The starting design is a 122-residue nanobody that sits against helices and a neighbouring loop and strand of 4a-hydroxytetrahydrobiopterin dehydratase from Brevundimonas. All structures here are computer models, and effects on binding are predicted from them rather than measured.

Target sequence: MVQPIPPSDIADAVAALEHWRYDPERRAIHRSLVFPGFVQALAAMVEIGFAAERANHHPEWFNVYDRLDIWLTTHDADGLSEKDLDLARSVDRLVAGRLATA

Starting nanobody: QVQLVESGGGLVQAGGSLRLSCAASGSISSFFLMGWYRQAPGKQRELVAVIYSDGVTYYADSVEGRSTISSDNAKNTVYLQLSSLKPEDTAVYYCNARRNVTADGVGTEDYWGQGTQVTVSS

Backbone model:
Amino acid sequence: MVQPIPPSDIADAVAALEHWRYDPERRAIHRSLVFPGFVQALAAMVEIGFAAERANHHPEWFNVYDRLDIWLTTHDADGLSEKDLDLARSVDRLVAGRLATA
Amino acid sequence: QVQLVESGGGLVQAGGSLRLSCAASGSISSFFLMGWYRQAPGKQRELVAVIYSDGVTYYADSVEGRSTISSDNAKNTVYLQLSSLKPEDTAVYYCNARRNVTADGVGTEDYWGQGTQVTVSS
């Protein structure tokens, strides 16, 4: 059984992640990514998809053209678990250097 | 090489207020997060409040509604306003700053101040 992160610990747990913010409505962490174009977004989604499959932990996400919104949550924990934090780190590593410059 | 120096601690009666300051020796704009932790004798260090570089804040439940964290980038300083203080708030308060050295967050640099004592008398 996956261990949930207690609500009192959420702020400290999420504080380790530069690019992710807690979304209390979804009880998830969220990152919005903008790529140079659709092809780069799609390629990143494929790579993230493989990482998610290897981890047996999958994102909730939404893509429109060059934008990808990712939410990570653990349904068995009814909120966040370490699996969400680990996958967030994998996403950050995979997209490093591949995003559109602001 | 960034040094963090806390100030503003001291002895205060229950129900009182304090403002803690954390002055950095260099620019704080390179940190994605600054914040405050505290440690009471015999207890583990715990998060009190954090502020991200985008202005998002988080507070521990124990101080929510009684604390405000803010930053002044021009002065390279982060503040923690504590009000309605309780004896349970007695602790050494530490300033913390974090930045990534890699995009994936694995190479995080943490900087800590030496701490400032807050003592709340009943």

Numbering runs sequentially along each chain and follows no antibody scheme. In the binder's CDR1, F32 rests on target E18 and L33 on target A15, while framework Y37 and L47 meet target D12. CDR2 gathers around target R21, and CDR3 reaches target E18 and R93. Every substitution below is in the binder.

Problem: R98, in CDR3, only grazes target D12, A15 and A16. What does R98M do?

Solution: The variant scores far below the starting design, and the model cannot place it reliably. Such light contacts hardly explain this, though a positive charge near target D12 may matter.

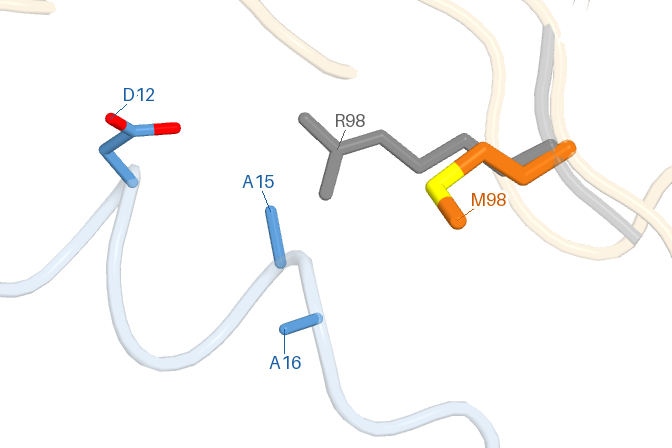
R98M overlaid on the earlier pose, with the old side chain gray, the new one orange, and target D12, A15 and A16 blue. The close-ups each come from a single predicted structure, whose polar contacts are dashed; the discussion ignores those that don't recur across predictions.

Problem: Y52, in CDR2, hydrogen-bonds to the backbone of target V14 and A15 and lies against target R21. How does Y52N fare?

Solution: It is predicted to be highly damaging, leaving no dependable binding mode. Asparagine is polar but probably too small to reach the backbone and cover the arginine.

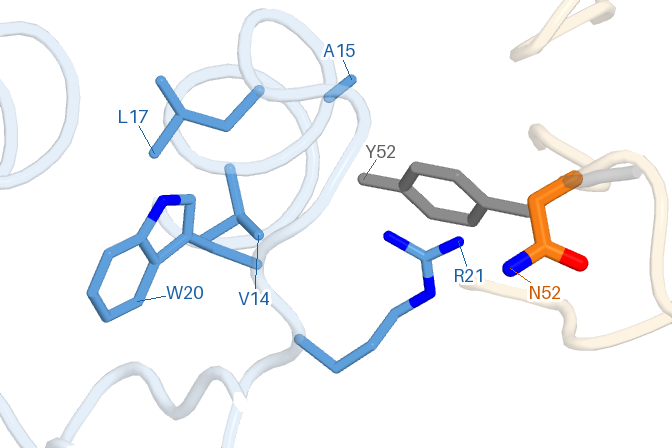
Y52N overlaid on the earlier pose, with target V14, A15, L17, W20 and R21.

Problem: L33 touches target A15, and R98 brushes the same helix. What happens when L33F accompanies R98M?

Solution: Predicted affinity decreases sharply, and no convincing complex forms. R98M did this alone, so we learn only that L33F does not rescue it.

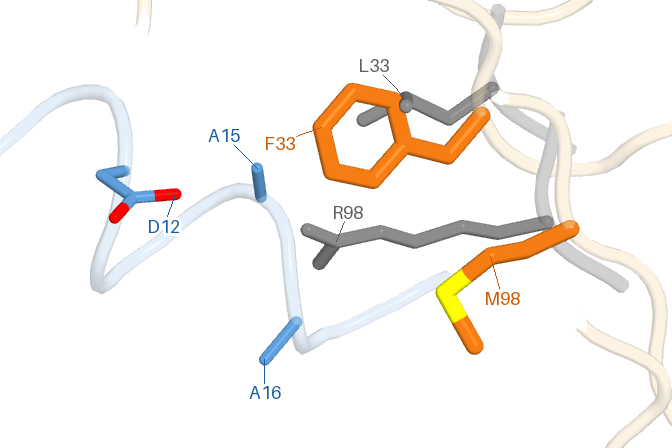
L33F and R98M overlaid on the earlier pose, with target D12, A15 and A16.

Problem: V106, in CDR3, makes glancing contact with target R93. What comes of V106K?

Solution: It is predicted to be beneficial and becomes the best design so far. The lysine finds no lasting partner. Elsewhere, binder V50 settles against target A15, and binder N100 stops packing against target E18. The benefit may be indirect; the contacts leave its cause unclear.

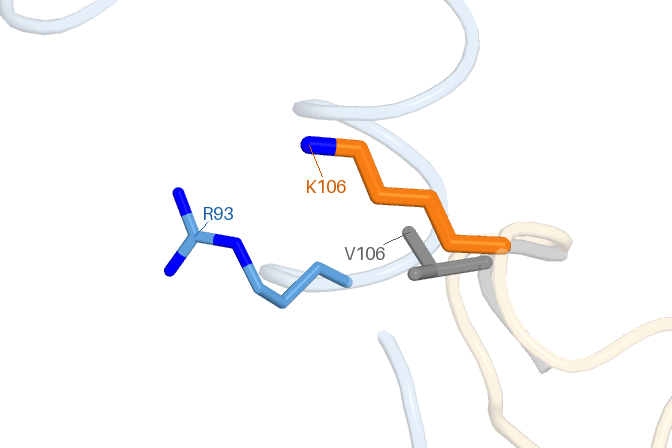
V106K beside target R93.

Problem: Y52 now hydrogen-bonds to the backbone of target V14 and L17 and leans on target E18 and R21, while K106 is unpartnered. What do Y52W and K106R do together?

Solution: Predicted affinity increases, and both are carried forward. W52 covers target V14, A15, E18 and R21 and keeps the bond to L17. R106 forms a salt bridge with target D86 and lies along target R89, despite the nearby positive charges of R89 and R93. Binder F32 gains target A16, while binder L47 and Y58 give up some contacts. The broader ring and the new charge pair could each help, but their effects cannot be separated.

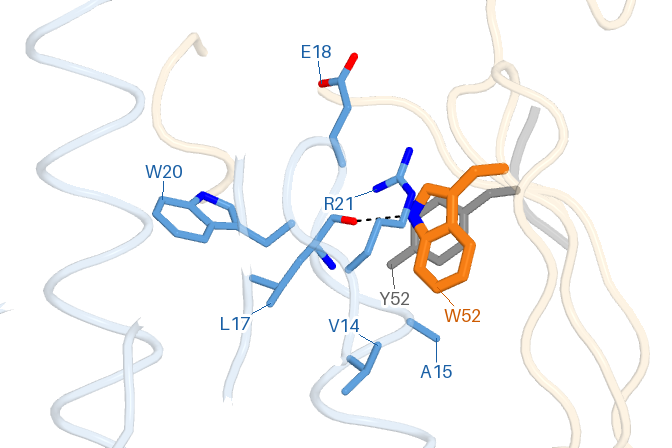
Y52W among target V14, A15, L17, E18, W20 and R21.

Problem: Y58, in CDR2, rests against target A11 and Y22. What is the effect of Y58E?

Solution: By the model, this variant is far less likely to bind, and its placement is uncertain. A carboxylate probably suits this largely nonpolar patch poorly, since burying a charge means stripping away its water.

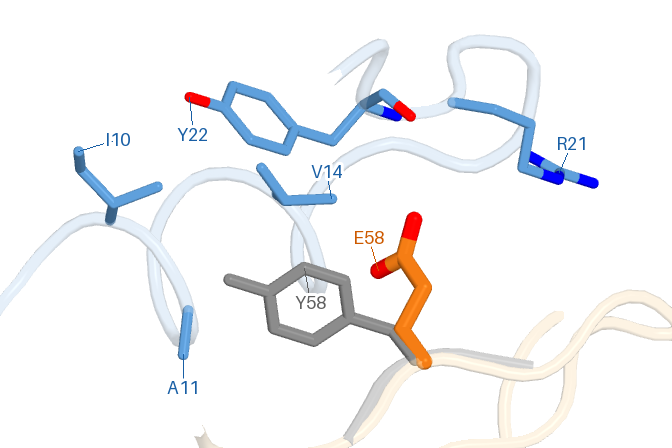
Y58E overlaid on the earlier pose, with target I10, A11, V14, R21 and Y22.

Problem: R98 now hydrogen-bonds to the backbone of target A15. What if R98E reverses its charge?

Solution: The change is predicted to be strongly deleterious, with no trustworthy pose. Glutamate cannot donate that hydrogen bond and may repel target D12.

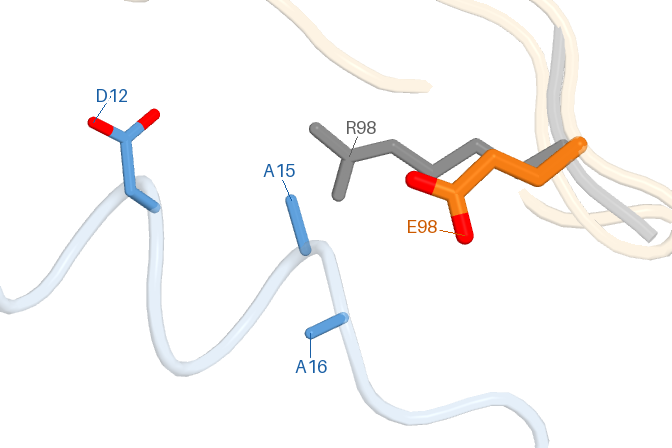
R98E overlaid on the earlier pose, with target D12, A15 and A16.

Problem: R106 pairs with target D86 and lies along target R89. How does R106P compare?

Solution: It scores below the best design so far. Proline holds no steady contact, binder F32 loses target A16, and binder D104 loses a salt bridge to target R93. Both the missing charge and a stiffer loop may contribute.

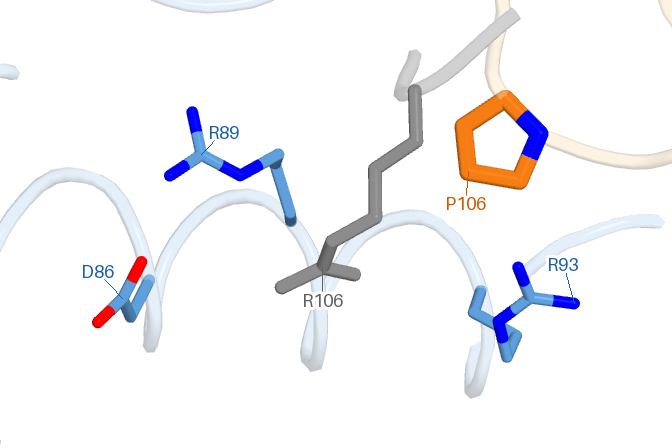
R106P with target D86, R89 and R93.

Problem: In CDR3, N100 hydrogen-bonds to target E18, while D104 touches target R89 and forms a salt bridge with target R93. What follows from N100G with D104A?

Solution: Predicted affinity decreases greatly. G100 only skims target E18, A104 has no stable partner, and binder F32 and R106 come off target A16 and R89, respectively. Losing polar contacts on both sides of the site is a plausible cause, though neither substitution can be singled out.

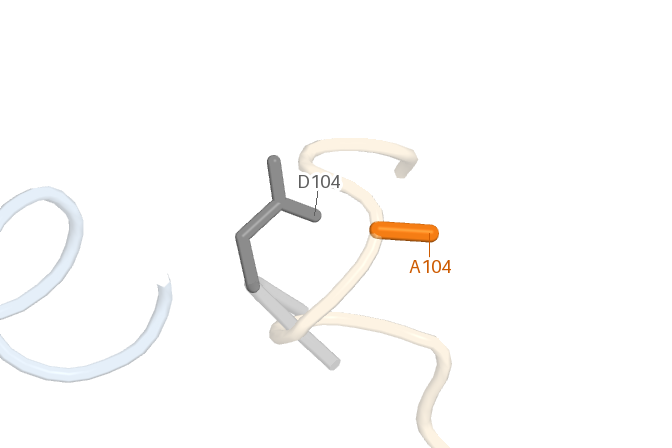
D104A, with the old binder overlaid on the new pose.

Problem: D54, in CDR2, forms a salt bridge with target R21. What does D54G do?

Solution: It is predicted to be severely damaging, and the model settles on no clear pose. Glycine has no side chain to pair with the arginine, which suggests that the bridge is an anchor.

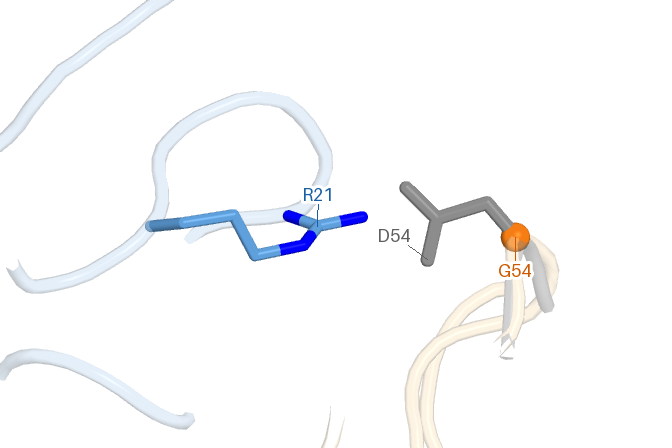
D54G overlaid on the earlier pose, with target R21.

Problem: D54E puts a longer acid in place of the aspartate facing target R21. How does it fare?

Solution: It also scores far below the best design so far, without a reliable pose. Charge alone is apparently insufficient; the bridge may depend on aspartate's shorter reach.

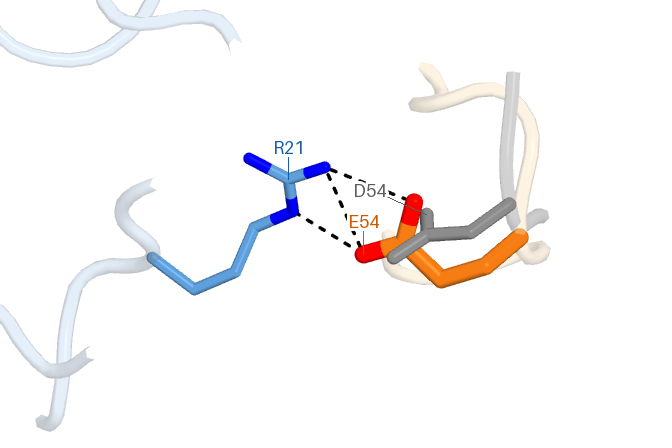
D54E beside target R21.

Problem: F32 lies across target A16, L17 and E18, while A103 in CDR3 grazes target D92, R93 and A96. What results from F32H with A103V?

Solution: The pair is predicted to be strongly deleterious. H32 keeps only target E18, V103 remains marginal, and binder R98 loses its bond to target A15. The contacts point toward the more polar ring at 32, but A103V may share responsibility.

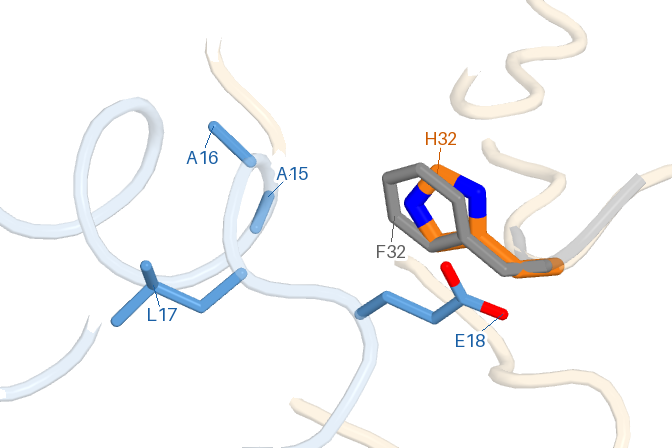
F32H with target A15, A16, L17 and E18.

Problem: D104 sits against target R89 and R93, pairing with the latter. What does D104S do?

Solution: The variant is less likely to bind, by the model. Serine merely brushes target D92, and binder R106 leaves target R89. As that also happened in the variant with alanine here, aspartate may help hold the loop against these arginines.

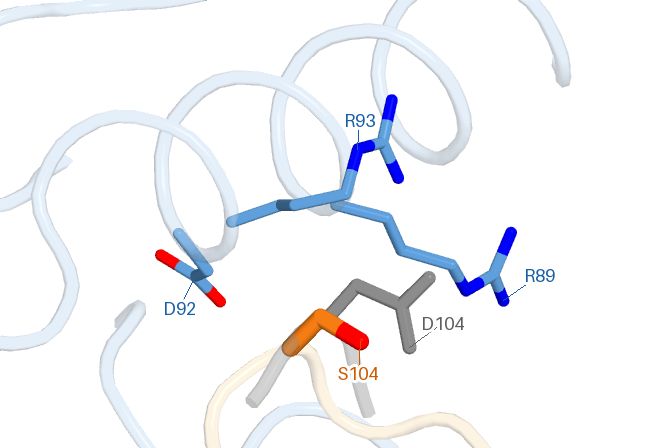
D104S with target R89, D92 and R93.

Problem: G105, in CDR3, lightly touches target R89. What happens with G105K?

Solution: Predicted affinity decreases steeply. Lysine makes no lasting contact, binder D104 loses its bridge to target R93, and binder R106 slips off target R89. The loop may need glycine's flexibility, or may be unable to bring another positive charge near these arginines.

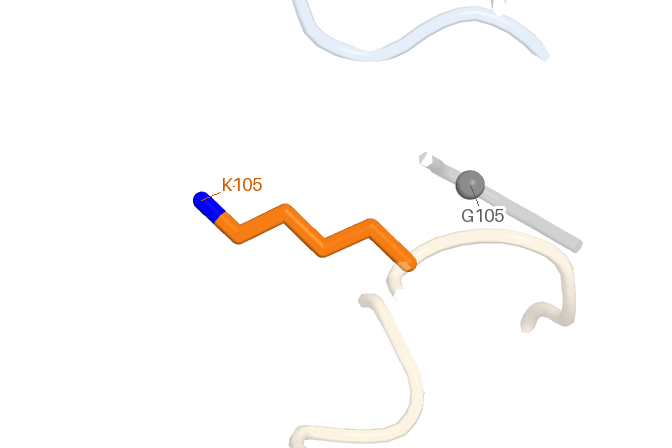
Close-up of G105K in the binder.

Problem: Y58 contacts target A11 and Y22. What is the effect of Y58L?

Solution: It is predicted to be advantageous and joins W52 and R106 in the best design so far. L58 nestles against target A11 and V14. Binder R98 gains a salt bridge with target D12, and the backbone of binder G105 hydrogen-bonds to target R89. Leucine, unlike glutamate, is nonpolar, and being smaller than tyrosine it may let the nanobody seat more closely.

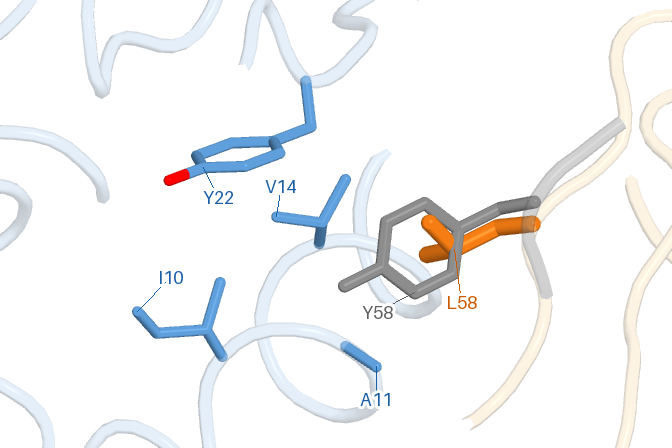
Y58L with target I10, A11, V14 and Y22.

Problem: D110, in CDR3, has no persistent contact with the target. What does D110N change?

Solution: It is predicted to be about neutral and is not kept. Asparagine is likewise unengaged. Binder W52 and D104 gain contacts with target E18 and R89, while binder F32 and R98 lose ones with target L17 and A15, shifts that may roughly cancel.

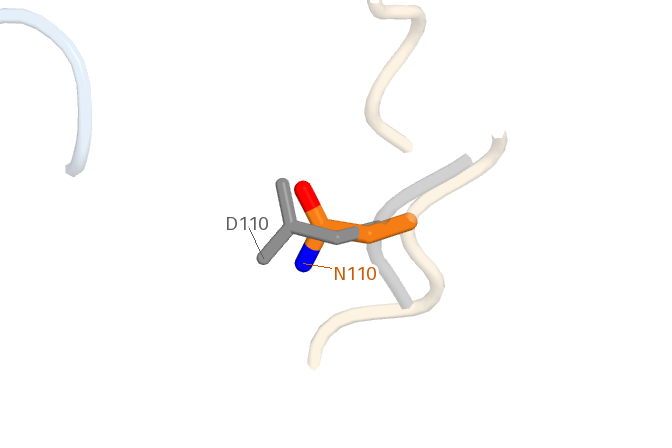
Close-up of D110N in the binder.

Problem: F32 covers target A16, L17 and the acidic E18. How does F32K fare?

Solution: By the model, it is much less likely to bind, and no credible pose emerges. Any attraction to the glutamate seems unable to replace the ring's packing.

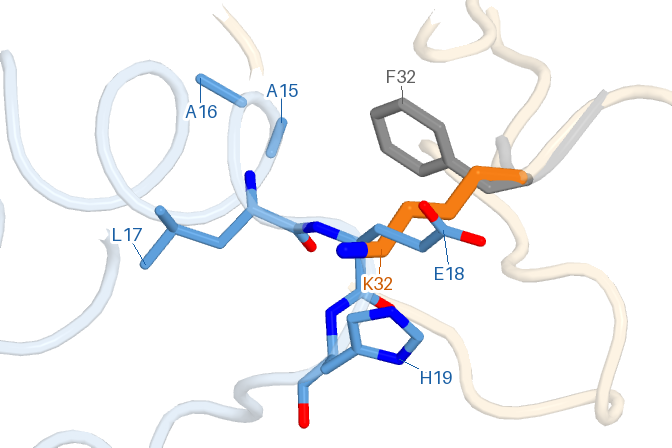
F32K overlaid on the earlier pose, with target A15 through H19.

Problem: F32T replaces the ring over target A16, L17 and E18 with a small, branched side chain. What is the result?

Solution: It scores far below the best design so far and cannot be docked with confidence. Threonine is probably too short to span this stretch.

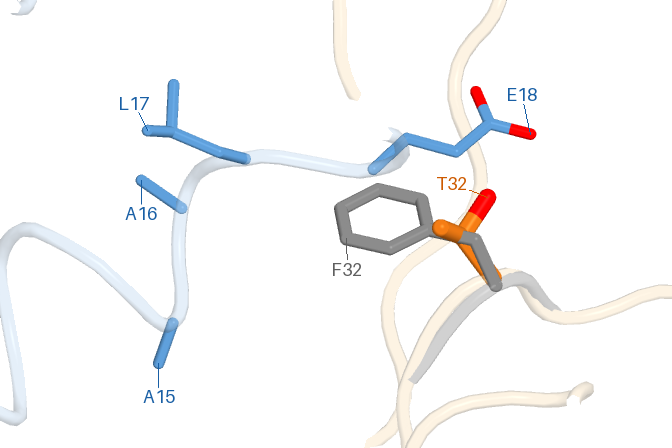
F32T overlaid on the earlier pose, with target A15 through E18.

Problem: F32L offers those same target residues an aliphatic side chain. What does it do?

Solution: This too is predicted to be highly damaging, with the pose unresolved. Hydrophobicity alone seems inadequate, and the site probably favors phenylalanine's broad, flat, nonpolar ring.

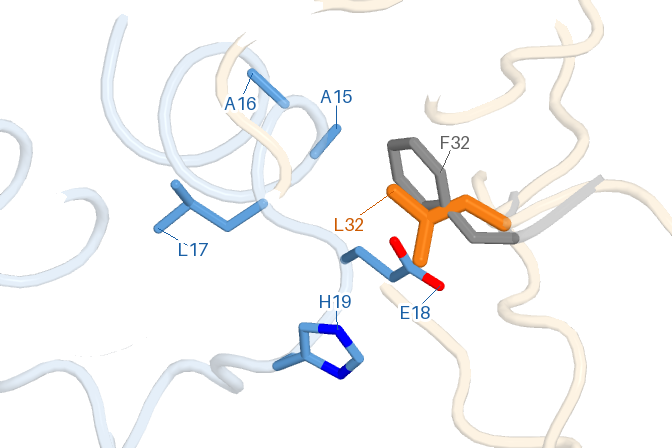
F32L overlaid on the earlier pose, with target A15 through H19.

The best design overall carries Y52W, Y58L and V106R, the last reached by way of lysine. It scores far above the start, and its interface is modelled with confidence.

Final nanobody: QVQLVESGGGLVQAGGSLRLSCAASGSISSFFLMGWYRQAPGKQRELVAVIWSDGVTLYADSVEGRSTISSDNAKNTVYLQLSSLKPEDTAVYYCNARRNVTADGRGTEDYWGQGTQVTVSS

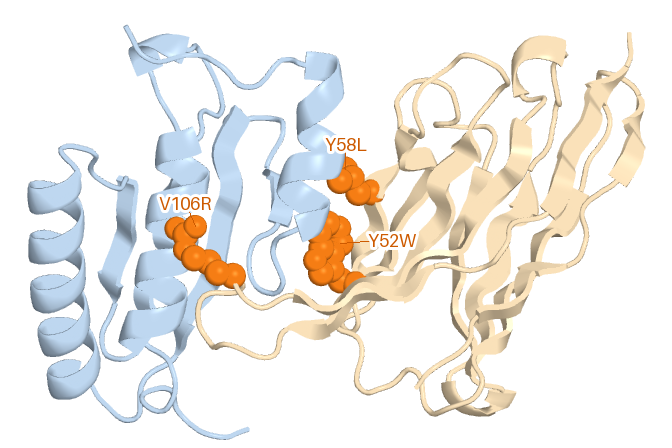
The final complex, with the target pale blue, the binder pale orange, and side chains that differ from the start as orange spheres.

For this target, the predictions favor well-fitted nonpolar side chains over the stretch from A11 to R21. On the binder, that means phenylalanine at 32, a large aromatic at 52 (tryptophan in the best design) and leucine at 58, supported by L33, L47 and V50. Around them, the predictions favor matched charges: binder D54 with target R21, binder R98 with target D12, and binder R106 with target D86. Binder Y37 and N100 add hydrogen bonds to target D12 and E18, and binder D104 and G105 fit CDR3 against target R89.

The changes to avoid, by the model, are smaller or non-aromatic side chains at binder positions 32 and 52, an acid at 58, loss of the positive charge at 98, loss of the acid at 104, lysine at 105 and proline at 106. Even the conservative D54E and F32L are predicted to be very costly, so length and shape deserve as much care as chemical class.